Substitutions in a nanobody designed against a DUF2200 domain-containing protein

The target is a DUF2200 domain-containing protein, possibly a single domain of it, with the sequence: MDKGKIYNMDFKKIYPLLVSKAEKKGRSMNEVDQVINWLTGYSAGEIKKAAASSMTYGDFFRNAPRPNPDRYMIKGTVCGVRVEDIEEPLMREIRYLDKLVDELAKGKPMEKILRTPQQRERLAEGREKISDGQKGL

The starting nanobody, numbered sequentially rather than by an antibody scheme, is: QVQLVETGGGLVQAGGSLRLSCATSGFDFRIAVGGWYRQAPGKERELVASIDPYGLPIYADSVKGRFTISRDNAKNTISLEMNSLKPDDTAVYYCNIRETDDPPDANWGQGTQVTVSS

Structure prediction before any mutation:
Amino acid sequence: MDKGKIYNMDFKKIYPLLVSKAEKKGRSMNEVDQVINWLTGYSAGEIKKAAASSMTYGDFFRNAPRPNPDRYMIKGTVCGVRVEDIEEPLMREIRYLDKLVDELAKGKPMEKILRTPQQRERLAEGREKISDGQKGL
Amino acid sequence: QVQLVETGGGLVQAGGSLRLSCATSGFDFRIAVGGWYRQAPGKERELVASIDPYGLPIYADSVKGRFTISRDNAKNTISLEMNSLKPDDTAVYYCNIRETDDPPDANWGQGTQVTVSS
């Protein structure tokens, strides 16, 4: 099948499928919107406008307001492909979203889905530590 | 309640063609990833082809250009058109369908035998 066919599909037909995949497993439309916002920078209102328009799925990603630079931390398989191995930029963005929605459907906690180096930053903020090493010397 | 029924296997001479069909029920077909797998005697089950909810296929290298996977969302079916068959294609062919990207380990049909004579 021609990959250009997926780029020309209407976002208004795809977005309900993403929401349905999540909702069937007890997640919410709001969580899907948070995943899309994290990945693309679209607000919930902008997502709603895009889903009410004739915007194509390809243009949805081409016009993303603020693609998240941390999205390159997304790794693993979805729909039989490893997302980190995808070379074509637009297909890679589509598969990133597929991977994140799949993680929602599998019950993964949102803080693990929305990749961030925040844990390293929190440790670097000077949290006091208590050393057990002096006790054993 | 997920049900998978494979049909269309048989005996065919090398160079021939077969079309396998998988009738499915018990899940939301629109969001599902479908696939055909095969297992020859004494070998592990291997992926032959898969097709995602968008209709994008993936093929094993050994079948590229000879096999075509398709889906019909109106009939909840996944099909595999096999052309230019070789004796090495002899196997039991299994359909699998899943709603998440979990490993395909639980929802298998009985399979359909494909035998390619030389």

All structures and binding effects described here come from computation, not measurement.

The first candidate, Y54E/D102G, is predicted to bind far more weakly than the starting design. In CDR2, binder Y54 rests against target I6, I14 and Y57 and hydrogen-bonds to target D98, while binder D102 in CDR3 forms a salt bridge with target K106. Glutamate probably suits neither the hydrophobic residues nor the nearby acid, and glycine cannot form the bridge, but the variant has no reliable pose to confirm this.

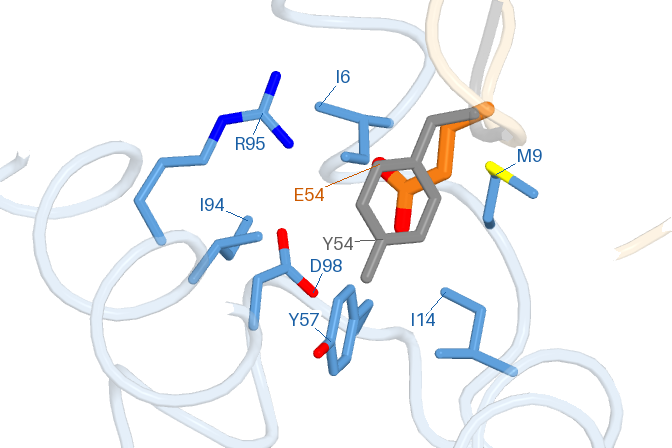
Y54E overlaid on the earlier pose near target I6, I14, Y57 and D98, with the old side chain gray, the new one orange and target residues blue. Dashes in these pictures mark polar contacts in a single prediction; the text counts only contacts that most of the models share.

P53Y is expected to enhance affinity greatly. The CDR2 proline makes no lasting contact, whereas tyrosine reaches target L17, K21 and C79 and hydrogen-bonds to target D98. Binder Y54 also gains a hydrogen bond to target Y57. The ring appears to fill unused space while offering the acid a polar partner. This becomes the best design so far.

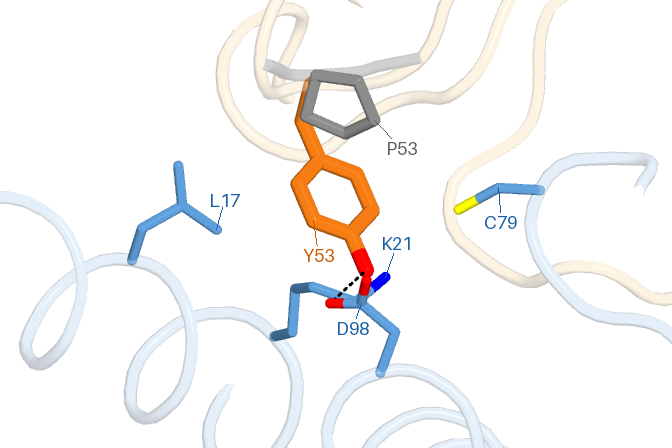
P53Y with target L17, K21, C79 and D98.

Y54T is predicted to impair binding severely. Tyrosine spans target I6, M9, I14, Y57 and I94 and hydrogen-bonds to Y57 and D98; threonine reaches only I6. Binder Y53 also loses target K21 and C79, suggesting that the two rings support each other's placement.

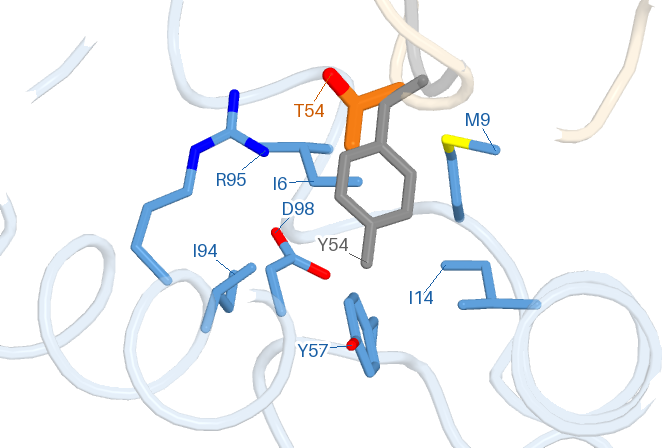
Y54T with target I6, M9, I14, Y57, I94 and D98.

For D52E/D101T, the expected result is a large reduction in affinity. Binder D52 lies against target C79 and pairs with target R95, and binder D101 contacts target V78 and hydrogen-bonds to the C79 backbone. Glutamate keeps the charge but may be too long. The variant cannot be placed with confidence, however, and either substitution could be responsible.

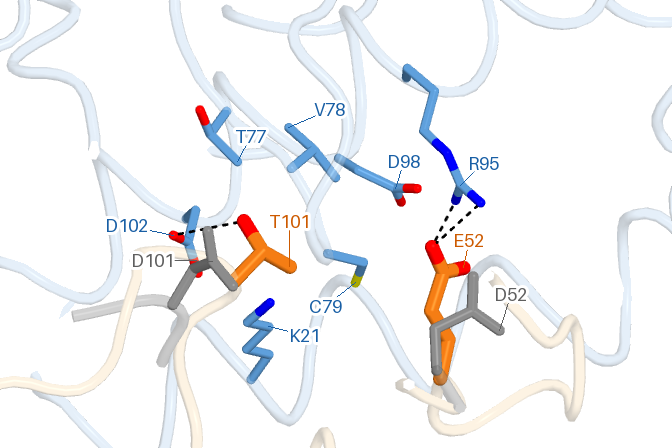
D52E and D101T with target V78, C79, R95 and D102.

F27Q/G55I is predicted to leave binding essentially unchanged and is not kept. Binder F27 in CDR1 only grazes target K24, as binder G55 does target M1. Neither replacement makes a persistent contact, so little seems to be lost or gained.

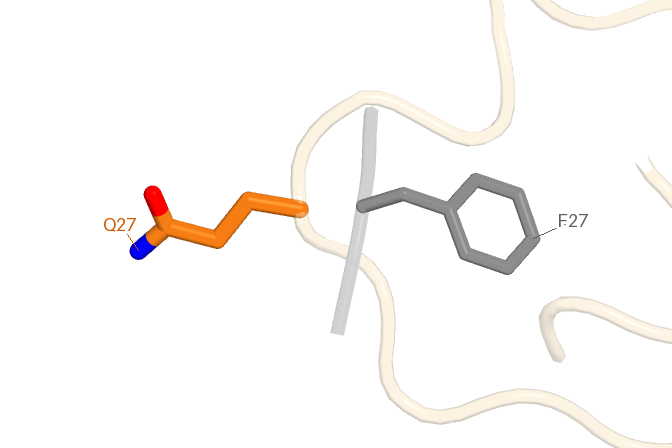
F27Q with the old binder overlaid on the new pose and no target residue close enough to draw.

The candidate E99K/D101L is predicted to bind much more weakly. Binder E99 in CDR3 forms salt bridges with target K24 and K25, which would probably repel a lysine, and leucine lacks the side-chain hydrogen bonding of binder D101. With no dependable pose, these explanations remain tentative.

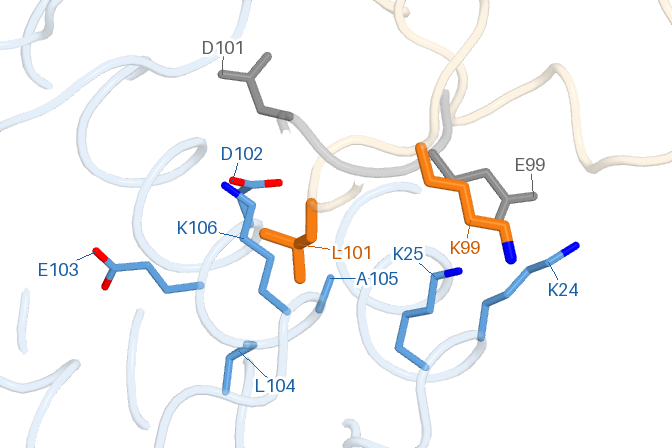
E99K and D101L overlaid on the earlier pose near target K24, K25, D102 and K106.

D28R/S50R is expected to reduce affinity sharply. Binder D28 only brushes target K24 and binder S50 has no stable contact, so lost interactions hardly explain the result. The arginines may bring crowding or charge repulsion, but the variant's position on the target is uncertain.

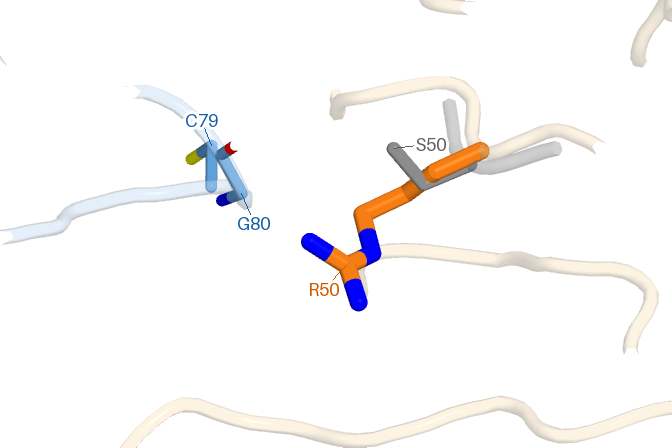
S50R with target C79 and G80.

With E99Y/P103E, binding is predicted to improve. Binder Y99 gives up the salt bridges but lies along target K24 and K25 and retains the backbone hydrogen bond to target K21, while binder I31 gains contact with target S20. An aromatic ring can cover the aliphatic stems of lysines, which may compensate for the lost charge pairing. Binder position 103 stays off the target, though an indirect contribution is possible. Both substitutions enter the best design so far.

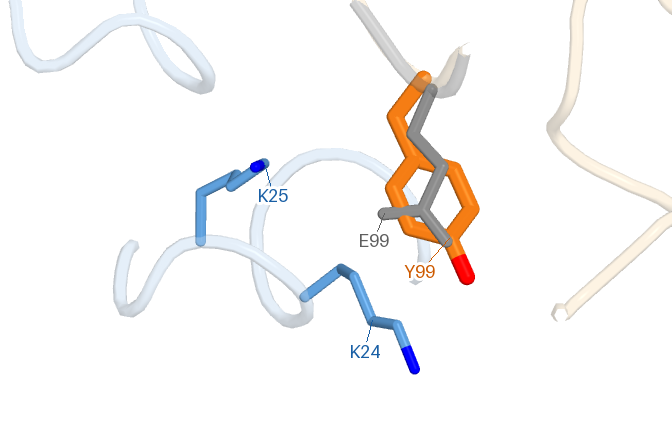
E99Y with target K24 and K25.

D52L/Y54L is predicted to impair binding heavily. Binder L52 still meets target C79 but cannot pair with R95. Binder L54 keeps target I6 and I14 while losing Y57, I94 and both hydrogen bonds. New contacts from binder S50, L56 and I58 apparently do not compensate, suggesting that hydrophobicity alone is insufficient here.

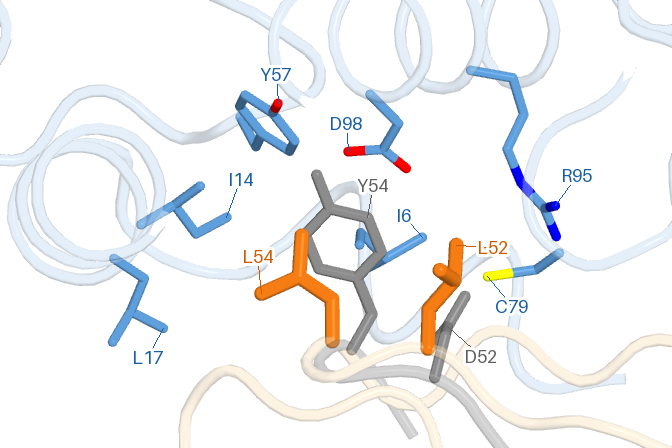
D52L and Y54L with target I6, I14, Y57, C79, R95 and D98.

A steep reduction in affinity is expected for I31S/D101G. Binder I31 in CDR1 covers target L17, S20, K21 and K24, whereas serine only skims the first two. Glycine removes a like-charge approach to target D102 but makes little contact, and binder D52 and Y53 both lose target C79. Lost helix coverage and a looser CDR3 could each contribute.

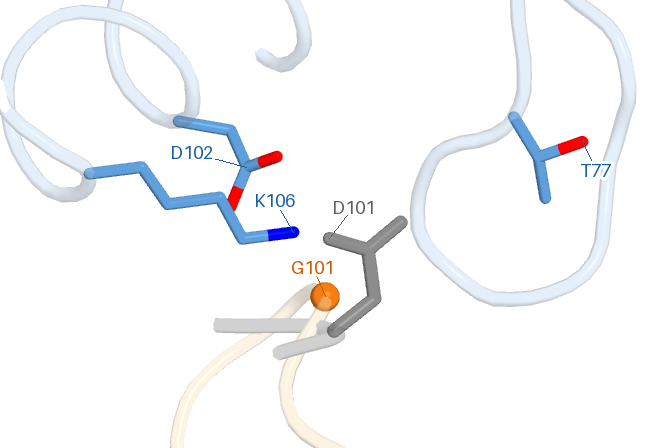
D101G with target T77, D102 and K106.

The D52K/I58L candidate is predicted to bind far more weakly. Binder K52 trades the salt bridge to target R95 for one to target D98 and comes near the like-charged target K21. Both binder tyrosines in this loop lose a hydrogen bond, Y53 to target D98 and Y54 to target Y57, so the lysine may disrupt their network. Binder L58 meanwhile retains target V81 but exchanges G80 for C79.

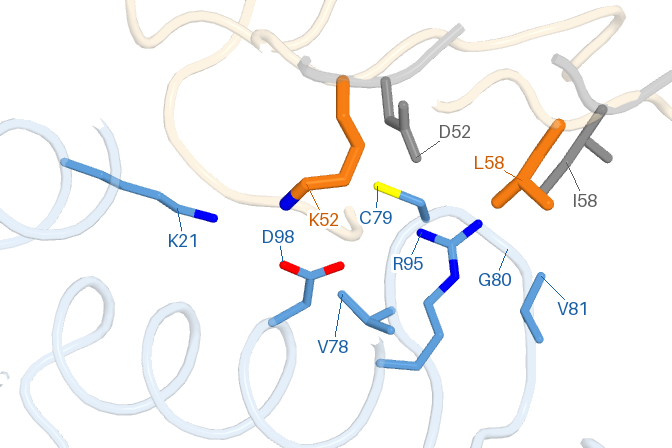
D52K and I58L with target K21, C79, G80, V81, R95 and D98.

Y54F/D105S is expected to reduce affinity substantially. Phenylalanine preserves the hydrophobic contacts of binder position 54 but cannot hydrogen-bond to target Y57 or D98. Serine at binder position 105 in CDR3 loses a salt bridge to target K25. The hydroxyl probably matters, although the two losses cannot be separated.

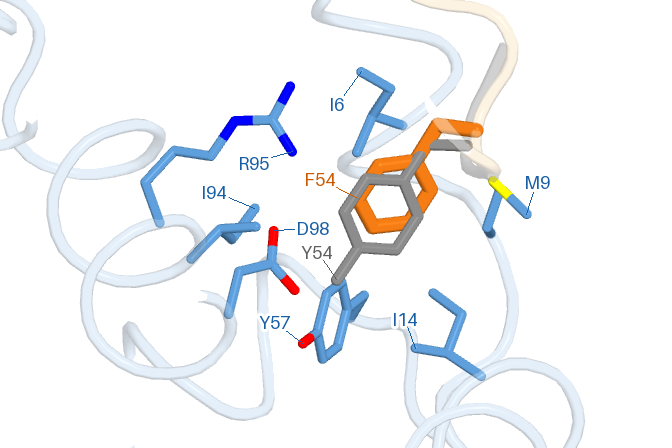
Y54F with target I6, M9, I14, Y57, I94 and D98.

On its own, D52V is predicted to impair binding greatly. Valine keeps the contact with target C79 but loses the salt bridge to R95. Binder Y53 also loses target C79, and binder Y54 loses target I14 and its hydrogen bond to Y57, gaining one to R95. The aspartate therefore seems to help position both rings.

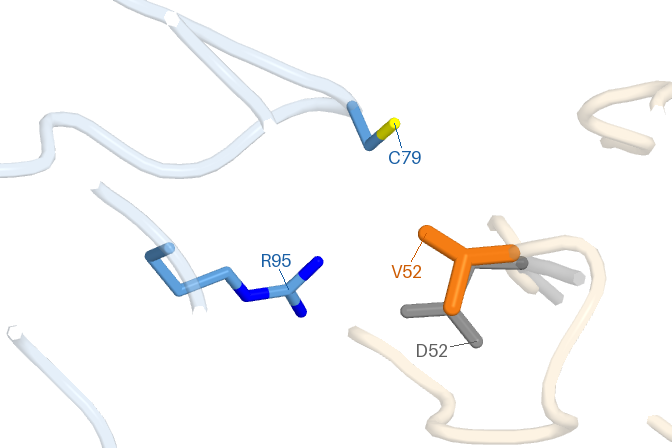
D52V with target C79 and R95.

Y54T/D102N is predicted to bind much more weakly. Binder T54 reaches only target I6 and M9 and makes neither tyrosine hydrogen bond, while binder N102 keeps only a faint contact with target K106. Given the earlier result for Y54T alone, the missing ring is probably explanation enough.

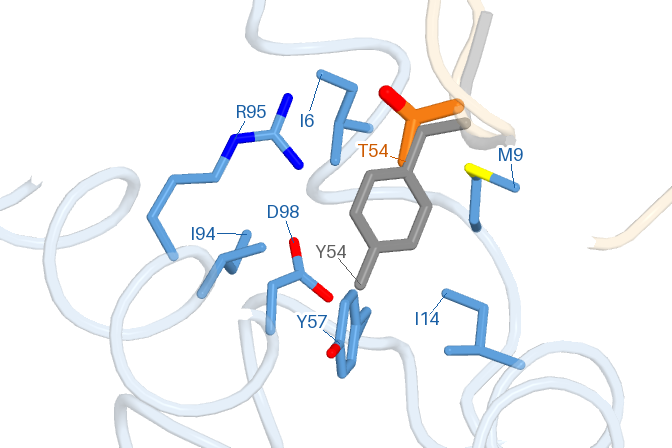
Y54T with target I6, M9, I14, Y57, I94 and D98.

Y53D is expected to reduce affinity drastically. Aspartate forms a salt bridge with target K21 but loses C79 and the hydrogen bond to D98, and binder Y99 and T100 also shed contacts. One charge pair appears to be a poor substitute for the ring and its hydroxyl, especially near an acidic target residue.

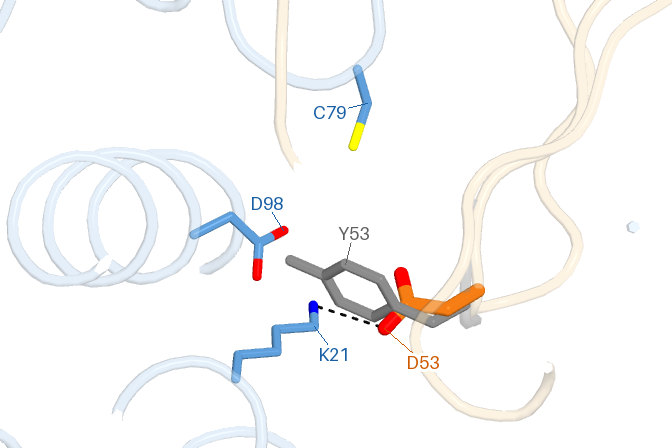
Y53D with target K21, C79 and D98.

For Y53F/D105I, weaker binding is predicted. Binder F53 sits against target L17 and K21 but no longer engages C79 or D98, and binder I105 cannot pair with target K25. The decline is smaller than with Y53D, suggesting that the ring retains some value, though the cost of the missing hydroxyl is not isolated.

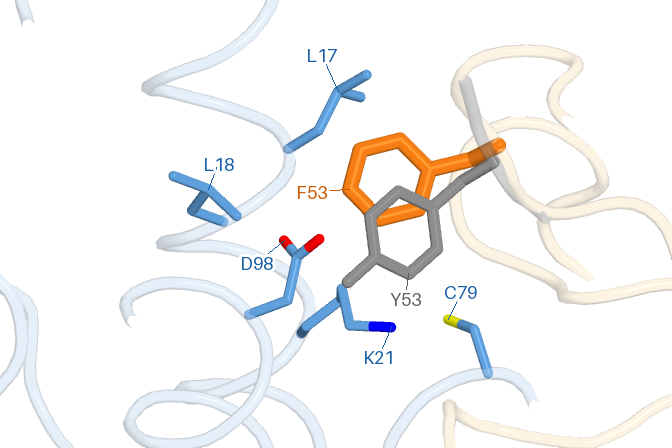
Y53F with target L17, K21, C79 and D98.

D28T/P104G is predicted to improve binding. Binder D28 has no consistent contact in the best design so far, whereas threonine hydrogen-bonds to target K24. Binder position 104 stays clear of the target, but glycine may let CDR3 settle differently, so the gain belongs to the pair. Both substitutions are kept.

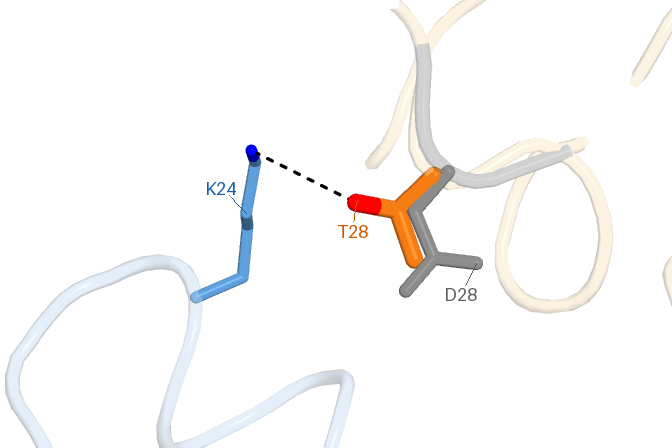
D28T with target K24.

The best design overall carries D28T/P53Y/E99Y/P103E/P104G. It has a confidently modelled interface and is predicted to bind far more tightly than the starting nanobody. Its sequence is: QVQLVETGGGLVQAGGSLRLSCATSGFTFRIAVGGWYRQAPGKERELVASIDYYGLPIYADSVKGRFTISRDNAKNTISLEMNSLKPDDTAVYYCNIRYTDDEGDANWGQGTQVTVSS

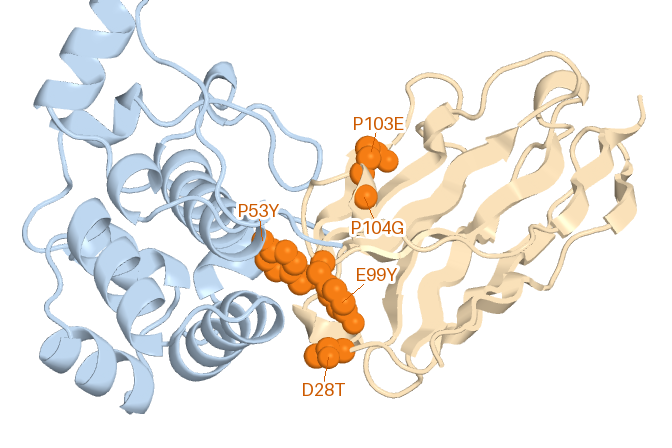
The final complex, with the target pale blue, the binder pale orange and side chains that differ from the start as orange spheres.

For this target, the predictions favor an interface centered on binder positions 52 to 54: an aspartate paired with target R95, followed by two tyrosines that both hydrogen-bond to target D98. The first ring lies among target L17, K21 and C79, and the second covers the hydrophobic patch formed by target I6, M9, I14, Y57 and I94. Support comes from hydrophobic binder I31 and aromatic Y99 along the target helix bearing K21, K24 and K25, with binder T28 hydrogen-bonding to K24, D105 pairing with K25, and I58 resting against the target loop at G80 and V81. The predictions argue most clearly against shrinking either CDR2 tyrosine or removing the charge of binder D52. With less certainty, because these substitutions come in pairs, they also disfavor removing the CDR2 tyrosine hydroxyls, replacing binder D101 or D105, and placing positive charge near the target's lysines.